# Questions at the interface: a nanobody against an XRE family transcriptional regulator

The target is an XRE family transcriptional regulator from Micrococcus, possibly one domain of it.

Target sequence: MDESEIKTALLAEIRAWMGRRQVNQSDMARHMGLTRSAVSRRMSGQQDFTFPELASIAGWLDITLAELFGPVVLQARRSPRTDMVGAGASGSLPRLDSNQQPFD

Starting nanobody, the first template: QVQLQESGGGLVQPGGSLRLSCAASGSTSSSYKMGWYRQTPGNQRELVATIASNGEALYADSLKGRFTISRENAENTVYLQMNSLKPEDTAIYYCKYSIMIYGVVVDSYWGQGTQVTVSS

Backbone model:
């Protein structure tokens, strides 16, 4: 599994949650006590977030770590590549519960 | 087990104001986040505002300037002051209580919701 792919997926997930919460990078900078440029370097991938920073982001967005990392972790579990057209389209992620039966 | 008691909803004219309150009781934590979400039929709950036990507030950008979240010092009670209300603010407003450990949300509780209706 490519480290670059994992990092890109995590940043995309952070952006998606920020969109759902209607917050921006200036808000993130204020929360984290970072400059706007320091946040920009992390969000562009030029600098990694530390784990305490990622935990702080999840708390700030009012989500669990499972909600933040879940999609990335499932991609990182050595799934086959799906970059071919029509070969492996996936619409939804598996649930992170006991994986026994779907609830409905 | 955390229980939430919401109050303050109702019918109000456009341009009016309402103040929602939510009191948390039971197995509360010294490190928490409380907030308000709202929901219209057929849609997911959307963030309105949150406030952490350290006083940090977060607002959905579309609501800044009209809504203010606050908490009573040393108590598990939060308020949402809603000013300049518009018909599109009509929704069920839910209080949420999030238990935090080392800045991480580990569990959450929801109130039953209180209806806010903005119409002439």
């Amino acid at each position: 599994m490519d480290e670059s792919e994992i990092k890109t997926a995590l940043l995309a997930e952070i952006r998606a949650w920020m969109g759902r919460r209607q917050v921006n990078q200036s808000d993130m900078a204020r929360h984290m006590g970072l400059t706007r440029s320091a946040v920009s370097r992390r969000m562009s991938g030029q600098q990694d977030f530390t784990f305490p920073e990622l935990a702080s982001i999840a708390g700030w967005l009012d989500i669990t770590l499972a909600e933040l990392f879940g999609p990335v972790v499932l991609q990182a579990r050595r799934s086959p590549r799906t970059d071919m057209v029509g070969a492996g389209a996936s619409g939804s992620l598996p649930r992170l519960d006991s994986n026994q039966q779907p609830f409905d | 087990q955390v229980q939430l008691q919401e109050s303050g909803g109702g019918l109000v004219q456009p341009g009016g104001s309402l103040r929602l309150s939510c009191a948390a009781s039971g197995s509360t934590s010294s490190s928490y986040k409380m907030g308000w979400y709202r929901q219209t039929p057929g849609n997911q709950r959307e963030l309105v505002a949150t406030i952490a036990s350290n006083g940090e507030a977060l607002y959905a950008d579309s609501l800044k300037g009209r809504f203010t979240i606050s908490r009573e010092n040393a108590e598990n009670t939060v308020y949402l002051q809603m000013n300049s209300l518009k018909p599109e603010d009509t929704a069920i407003y839910y209080c949420k209580y999030s238990i935090m450990i080392y800045g991480v949300v580990v569990d959450s509780y929801w109130g039953q919701g209180t209806q806010v209706t903005v119409s002439s």

Every structure and every binding outcome here is computed from modelled complexes; none is measured. Residues are numbered sequentially along each chain.

## Thr50Glu, Glu56Arg and Val105Asn

Problem: Is the version with Thr50Glu, Glu56Arg and Val105Asn a better binder than the template?

Solution: No, it is predicted to be a much poorer one, so the template stays. In the template, Thr50 (CDR2) only grazes target Asp62, Glu56 (CDR2) hydrogen-bonds to target His31, and Val105 (CDR3) lies against target Asp62, Ile63 and Thr64. The changed complex has no reliable modelled placement. Glu50 probably sets a negative charge near the negative Asp62, but three changes came together and none can be singled out.

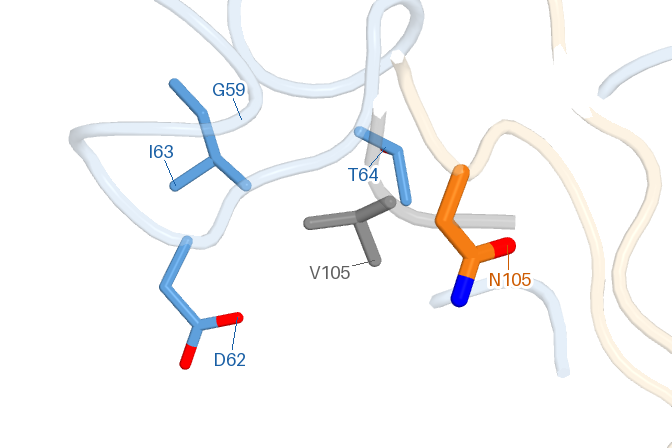
Val105Asn in close-up, with target Gly59, Asp62, Ile63 and Thr64; the old side chain is gray, the new one orange and the target blue. Here and below, any dashes link polar atoms that lie close in one sampled model; some don't hold up in repeat predictions, and the text doesn't count them.

## Val104Pro and Val105Tyr

Problem: How does Val104Pro with Val105Tyr affect how well the binder recognises the target?

Solution: Predicted recognition suffers badly, and the template stays. Both residues sit in CDR3. Val104 nestles against target Ala55 and Leu65, and Val105 against Asp62, Ile63 and Thr64. With the pair changed, the model cannot place the binder with confidence. Tyr is much larger than Val and may crowd position 105, though this step cannot separate the two changes.

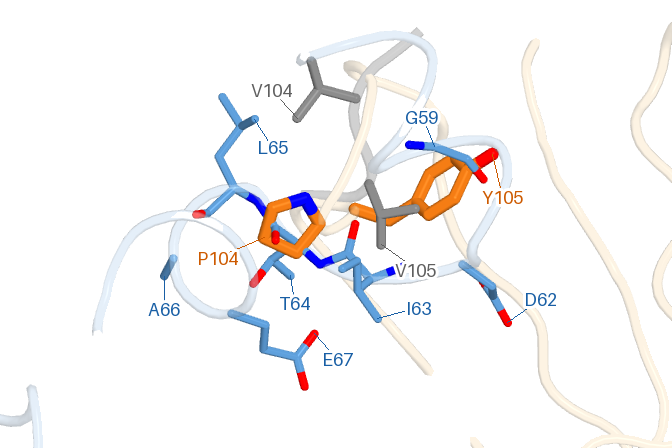
Val105Tyr and Val104Pro, laid onto the earlier design's pose, near target Gly59, Asp62, Ile63, Thr64, Leu65, Ala66 and Glu67.

## Lys33Arg and Val105Pro

Problem: Do Lys33Arg and Val105Pro weaken binding?

Solution: Yes, the prediction is plainly weaker binding, and the template stays. Lys33 (CDR1) hydrogen-bonds to the backbone of target Gly59 and Trp60 and lies along Asp62; Val105 covers Asp62, Ile63 and Thr64. No dependable pose shows what replaces those contacts. Arg keeps the positive charge, so loss of charge at position 33 is not the explanation, and the contacts offer no other.

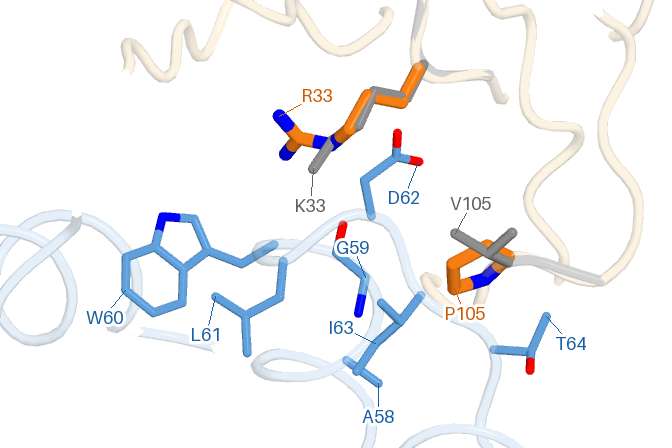
Val105Pro and Lys33Arg, laid onto the earlier design's pose, near target Ala58, Gly59, Trp60, Leu61, Asp62, Ile63 and Thr64.

## Lys33Tyr and Leu58Trp

Problem: How would binding shift if the binder took on Lys33Tyr and Leu58Trp?

Solution: It would likely weaken by a large margin, the model predicts, so the template stays. Lys33 holds the Gly59 and Trp60 backbone and meets Asp62, while Leu58 (CDR2) covers target Val23 and Trp60. The new arrangement is too uncertain to read. Tyr33 brings no positive charge to Asp62, which may be part of the cost, but Trp58 arrives with it.

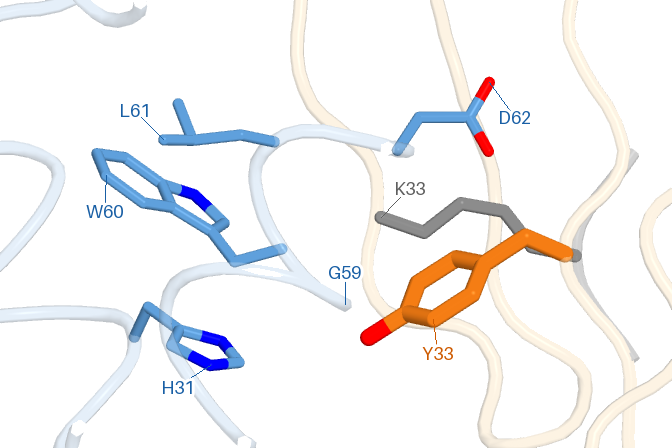
Lys33Tyr, laid onto the earlier design's pose, near target His31, Gly59, Trp60, Leu61 and Asp62.

## Lys33Ser, Glu56Ser and Tyr59Phe

Problem: How should the variant with Lys33Ser, Glu56Ser and Tyr59Phe be ranked against the template in binding the target?

Solution: Far below it, by prediction; the template stays. Lys33 and Glu56 supply the hydrogen bonds to Gly59, Trp60 and His31, while Tyr59 (CDR2) lightly brushes target Gln22 and Val23. Confidence in the modelled complex is lost. Ser is short and uncharged, so it probably cannot replace either long, charged side chain, though the shares of the three changes stay unknown.

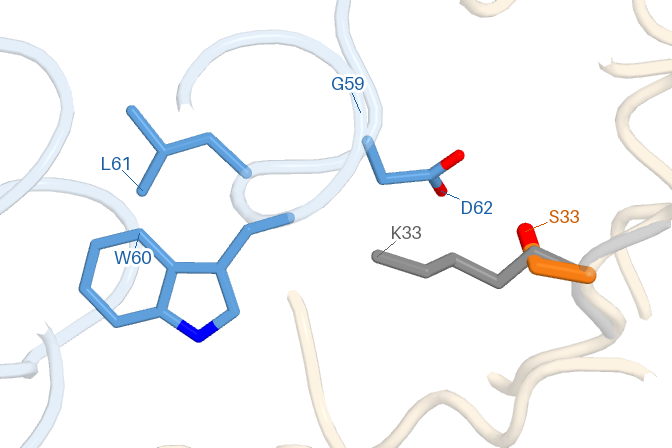
Lys33Ser in close-up, with target Gly59, Trp60, Leu61 and Asp62.

## Met100Lys, Val104Tyr and Val105Tyr

Problem: Is the version with Met100Lys, Val104Tyr and Val105Tyr a better binder than the template?

Solution: No, it is expected to be a much poorer one, and the template stays. All three residues belong to CDR3: Met100 rests on target Gly59, Val104 on Ala55 and Leu65, and Val105 on Asp62, Ile63 and Thr64. The modelled complex becomes unreliable. Two bulky Tyr side chains in place of compact Val probably strain this snug surface, but Lys100 may matter too.

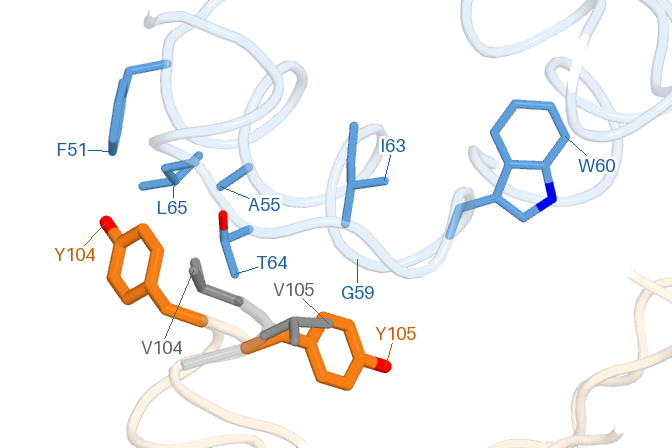
Val105Tyr and Val104Tyr, laid onto the earlier design's pose, near target Phe51, Ala55, Gly59, Trp60, Ile63, Thr64 and Leu65.

## Leu58Phe

Problem: What does Leu58Phe alone do to how well the binder recognises the target?

Solution: Predicted recognition suffers badly, so the template stays. Leu58 lies against target Val23 and Trp60, and after the change no trustworthy set of contacts emerges. Since nothing else differs, the loss belongs to this change. Phe is also non-polar, so its greater size is the likelier difficulty.

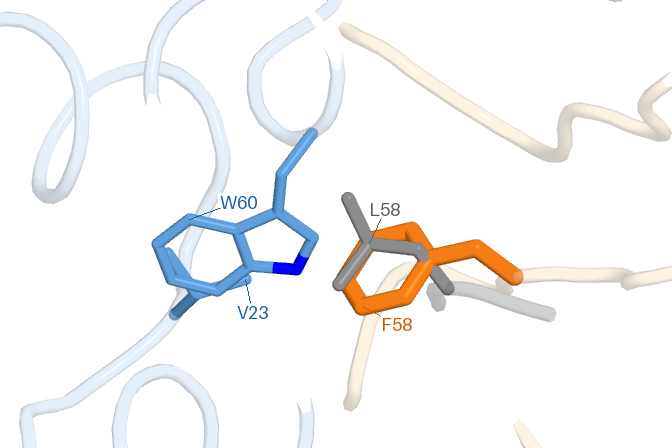
Leu58Phe in close-up, with target Val23 and Trp60.

## Thr50Asp

Problem: Does Thr50Asp weaken binding?

Solution: Yes, the predicted binding is plainly weaker, and the template stays. Thr50 makes only slight contact with target Asp62, and the model does not settle on a clear replacement. Here the change stands alone. Asp50 probably repels Asp62, since both are negatively charged.

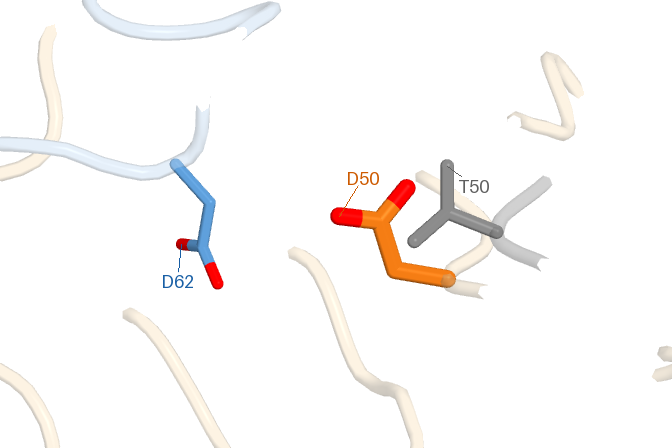
Thr50Asp in close-up, with target Asp62.

## Lys33Arg, Leu58Ile and Val105Phe

Problem: How would binding shift if the binder took on Lys33Arg, Leu58Ile and Val105Phe?

Solution: It would probably weaken greatly, according to the model, so the template stays. Lys33 grips the Gly59 and Trp60 backbone, Leu58 covers Val23 and Trp60, and Val105 meets Asp62, Ile63 and Thr64. None of the replacement contacts can be read with confidence. Arg keeps the charge and Ile stays non-polar, so the bulk of Phe105 is a reasonable suspect, not a proven one.

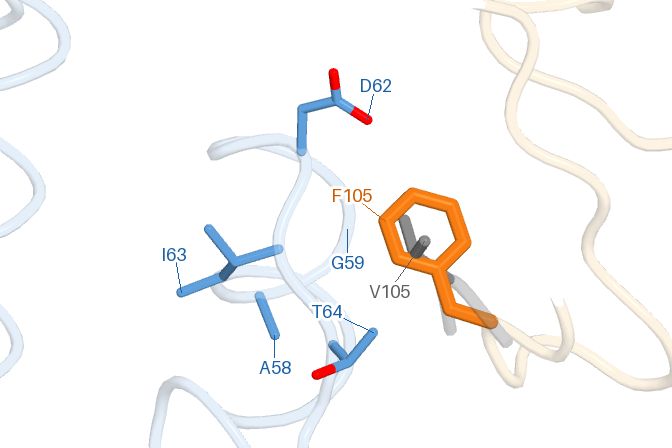
Val105Phe, laid onto the earlier design's pose, near target Ala58, Gly59, Asp62, Ile63 and Thr64.

## Thr50Asn, Tyr59Trp and Met100Thr

Problem: Where does the variant with Thr50Asn, Tyr59Trp and Met100Thr rank against the template in binding the target?

Solution: Far below it, by prediction, and the template stays. Thr50 and Tyr59 touch the target only lightly, at Asp62 and at Gln22 and Val23, whereas Met100 rests on Gly59. The variant's pose is too doubtful to interpret. Thr is smaller and more polar than Met, so cover over Gly59 may shrink, but the step does not isolate that effect.

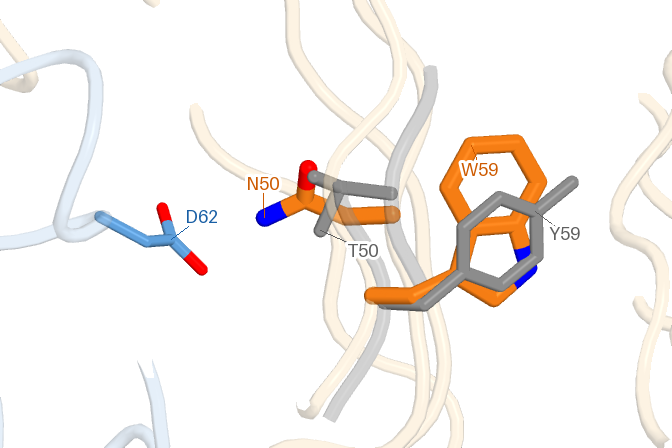
Tyr59Trp and Thr50Asn in close-up, with target Asp62.

## Asn54Asp and Val104Pro

Problem: Is the version with Asn54Asp and Val104Pro a better binder than the template?

Solution: Yes, it is predicted to be much better, and both changes carry forward into a new template. Position 54 (CDR2) has no steady target contact before or after. Pro104 keeps Val104's contacts with target Ala55 and Leu65, as its non-polar character would allow. Neighbouring Val105 gains a backbone-to-backbone hydrogen bond with Ile63, which may help. How the two changes share the gain is unknown.

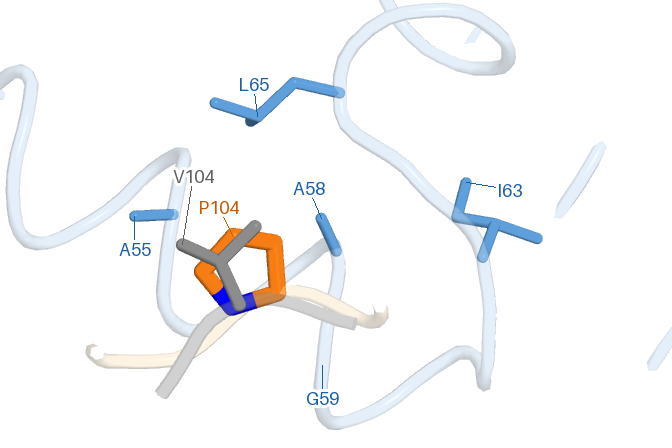
Val104Pro in close-up, with target Ala55, Ala58, Gly59, Ile63 and Leu65.

## Leu58Phe on the new template

Problem: With Asp54 and Pro104 in place, how does Leu58Phe affect how well the binder recognises the target?

Solution: Predicted recognition suffers plainly, so Leu58 and the template stay. This time the contacts are visible. Leu58 touches Val23 and Trp60; Phe58 keeps Trp60, loses Val23 and reaches Asp27 and His31. Meanwhile Lys64 (framework) loses its salt bridge with Asp27, along with an unfavourable closeness to target Arg30. Losing the opposite-charge pairing probably costs more than the new contacts return.

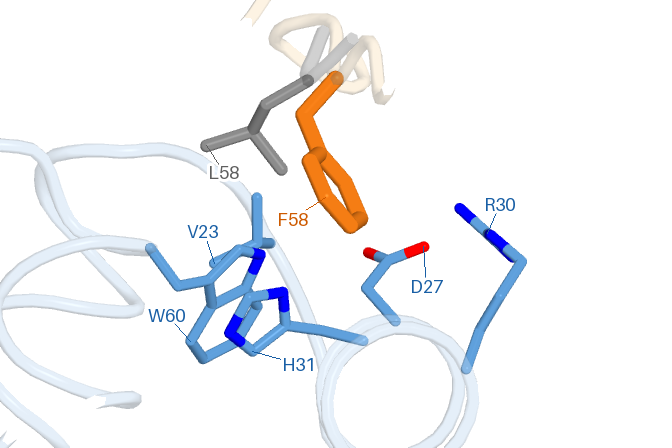
Leu58Phe in close-up, with target Val23, Asp27, Arg30, His31 and Trp60.

## Glu56Lys, Tyr102His and Gly103Ala

Problem: Do Glu56Lys, Tyr102His and Gly103Ala weaken binding?

Solution: Yes, by a wide predicted margin, and the template stays. Glu56 hydrogen-bonds to target His31. In CDR3, Tyr102 skims Ala55, and Gly103 skims Ala55 and Gly59. The model gives no firm picture of the changed complex. Lys56 reverses the charge beside His31, a plausible cost, though the other two changes could contribute.

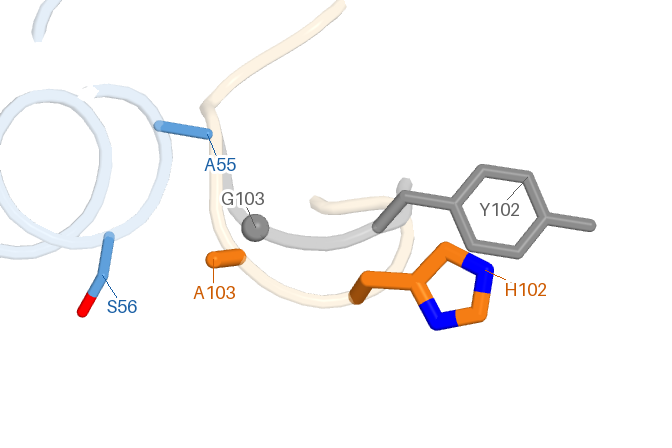
Gly103Ala and Tyr102His in close-up, with target Ala55 and Ser56.

## Ile101Phe

Problem: How would binding shift if the binder took on Ile101Phe?

Solution: It would probably strengthen, the model predicts, and Phe101 joins the template. Position 101 (CDR3) has no steady contact with the target before or after the change. The one recorded gain is elsewhere, where framework Asp61 now also lies against target Gln22. The contacts do not really explain the improvement.

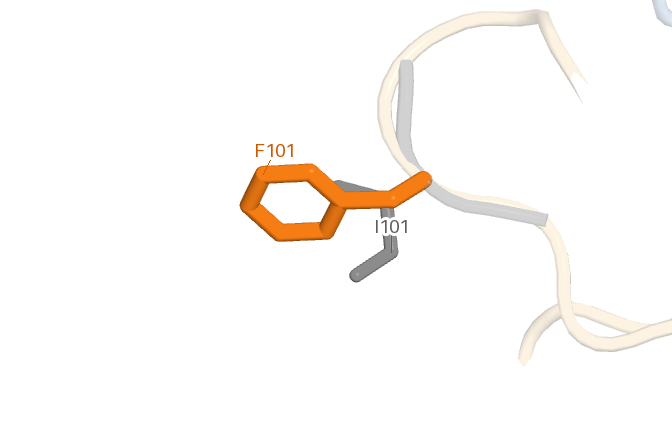
Ile101Phe, with the old binder laid onto the new pose; no target residue is close enough to be drawn.

## Thr28Ile, Ala57Ile and Leu58Ile

Problem: How should the variant with Thr28Ile, Ala57Ile and Leu58Ile be ranked against the template in binding the target?

Solution: Above it, by prediction, and all three changes carry forward. Positions 28 (CDR1) and 57 (CDR2) have no steady target contact before or after. Ile58 keeps Leu58's contact with Trp60 but gives up Val23. Lys64 is no longer close to the like-charged Arg30, and that relief may help. The step does not show which change matters.

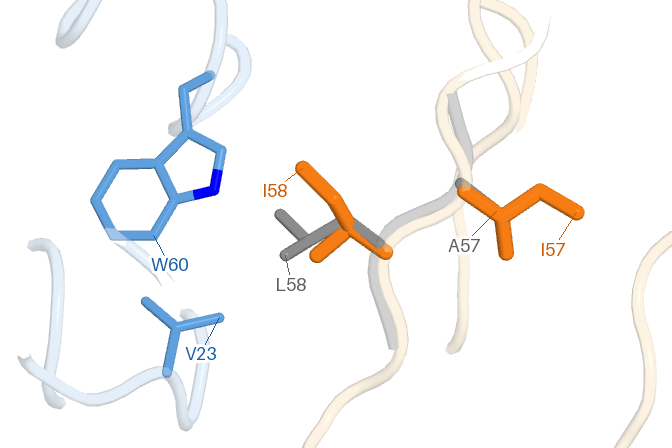
Leu58Ile and Ala57Ile in close-up, with target Val23 and Trp60.

## Ser98Tyr, Met100Tyr and Pro104His

Problem: Is the version with Ser98Tyr, Met100Tyr and Pro104His a better binder than the template?

Solution: No, it is predicted to be a far poorer one, so the template stays. In CDR3, Ser98 hydrogen-bonds to target Asp62, Met100 rests on Gly59, and Pro104 lies against Ala55 and Leu65. After the changes, the modelled interface cannot be trusted. His is more polar than Pro and probably suits the non-polar Ala55 and Leu65 less well, but the three effects remain tangled.

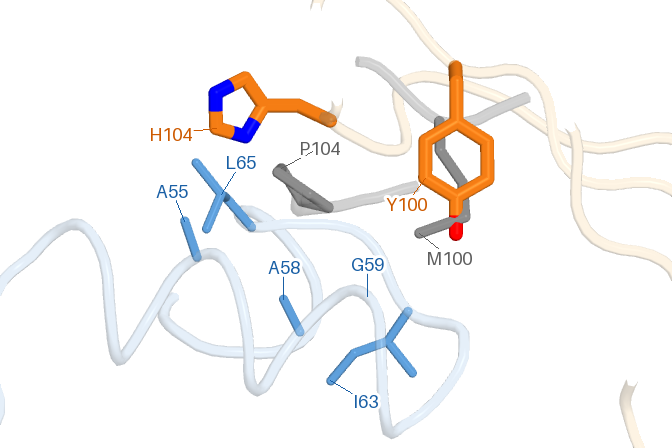
Pro104His and Met100Tyr, laid onto the earlier design's pose, near target Ala55, Ala58, Gly59, Ile63 and Leu65.

## Tyr59Leu and Ser98Phe

Problem: What do Tyr59Leu and Ser98Phe do to how well the binder recognises the target?

Solution: Predicted recognition suffers badly, and the template stays. Tyr59 brushes Gln22 and Val23, while Ser98 hydrogen-bonds to Asp62. No secure pose survives the changes. The side chain of Phe98 cannot form a hydrogen bond, so that link to Asp62 is probably lost, though Tyr59Leu may add to the damage.

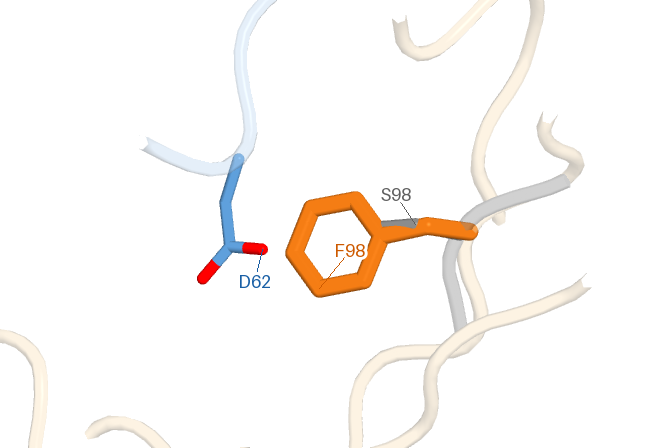
Ser98Phe in close-up, with target Asp62.

## The design that stands

The best predicted design carries Thr28Ile, Asn54Asp, Ala57Ile, Leu58Ile, Ile101Phe and Val104Pro, and is predicted to bind far better than the starting nanobody.

Best design: QVQLQESGGGLVQPGGSLRLSCAASGSISSSYKMGWYRQTPGNQRELVATIASDGEIIYADSLKGRFTISRENAENTVYLQMNSLKPEDTAIYYCKYSIMFYGPVVDSYWGQGTQVTVSS

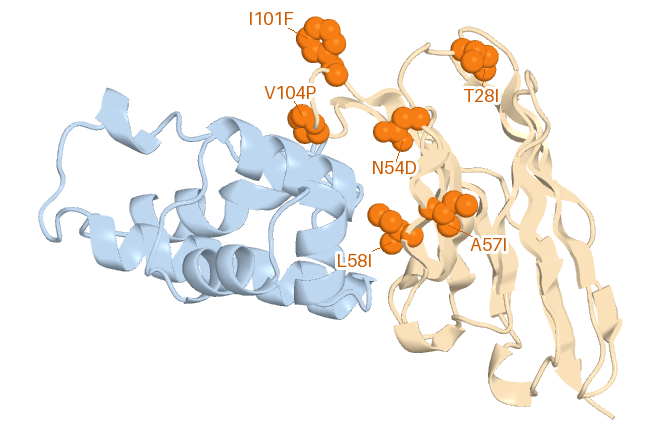
The whole complex, with the target pale blue, the binder pale orange and the side chains that differ from the start shown as orange spheres.

## What this target wants from a binder

The predictions favor positive charge around target Asp62. Lys33 and Lys96 both meet it, and Lys33 also holds the Gly59 and Trp60 backbone. Arg, Tyr and Ser at position 33 all appear in weaker variants, always with other changes. Ser98 adds a hydrogen bond to Asp62, and swaps to Tyr or Phe sit in losing combinations. Negative charge at position 50 is best avoided: Thr50Asp alone lowers the prediction.

Elsewhere, Glu56 suits His31, and Lys64 pairs with Asp27. Position 58 favors a compact non-polar residue: Phe alone fails on two templates, while Ile is accepted alongside other changes. In CDR3, Met100 covers Gly59, Val105 covers Asp62, Ile63 and Thr64, and Pro104 meets Ala55 and Leu65. Every replacement tried for Met100 or Val105 lowers the prediction, but always in company, so keeping them is the cautious choice rather than a proven rule.

Phe101 is favored without a contact to explain it. Lys96, Lys64 and the framework contacts from Tyr37, Leu47, Ala60, Asp61 and Ser62 are never changed, so their importance is inferred from the modelled interface alone.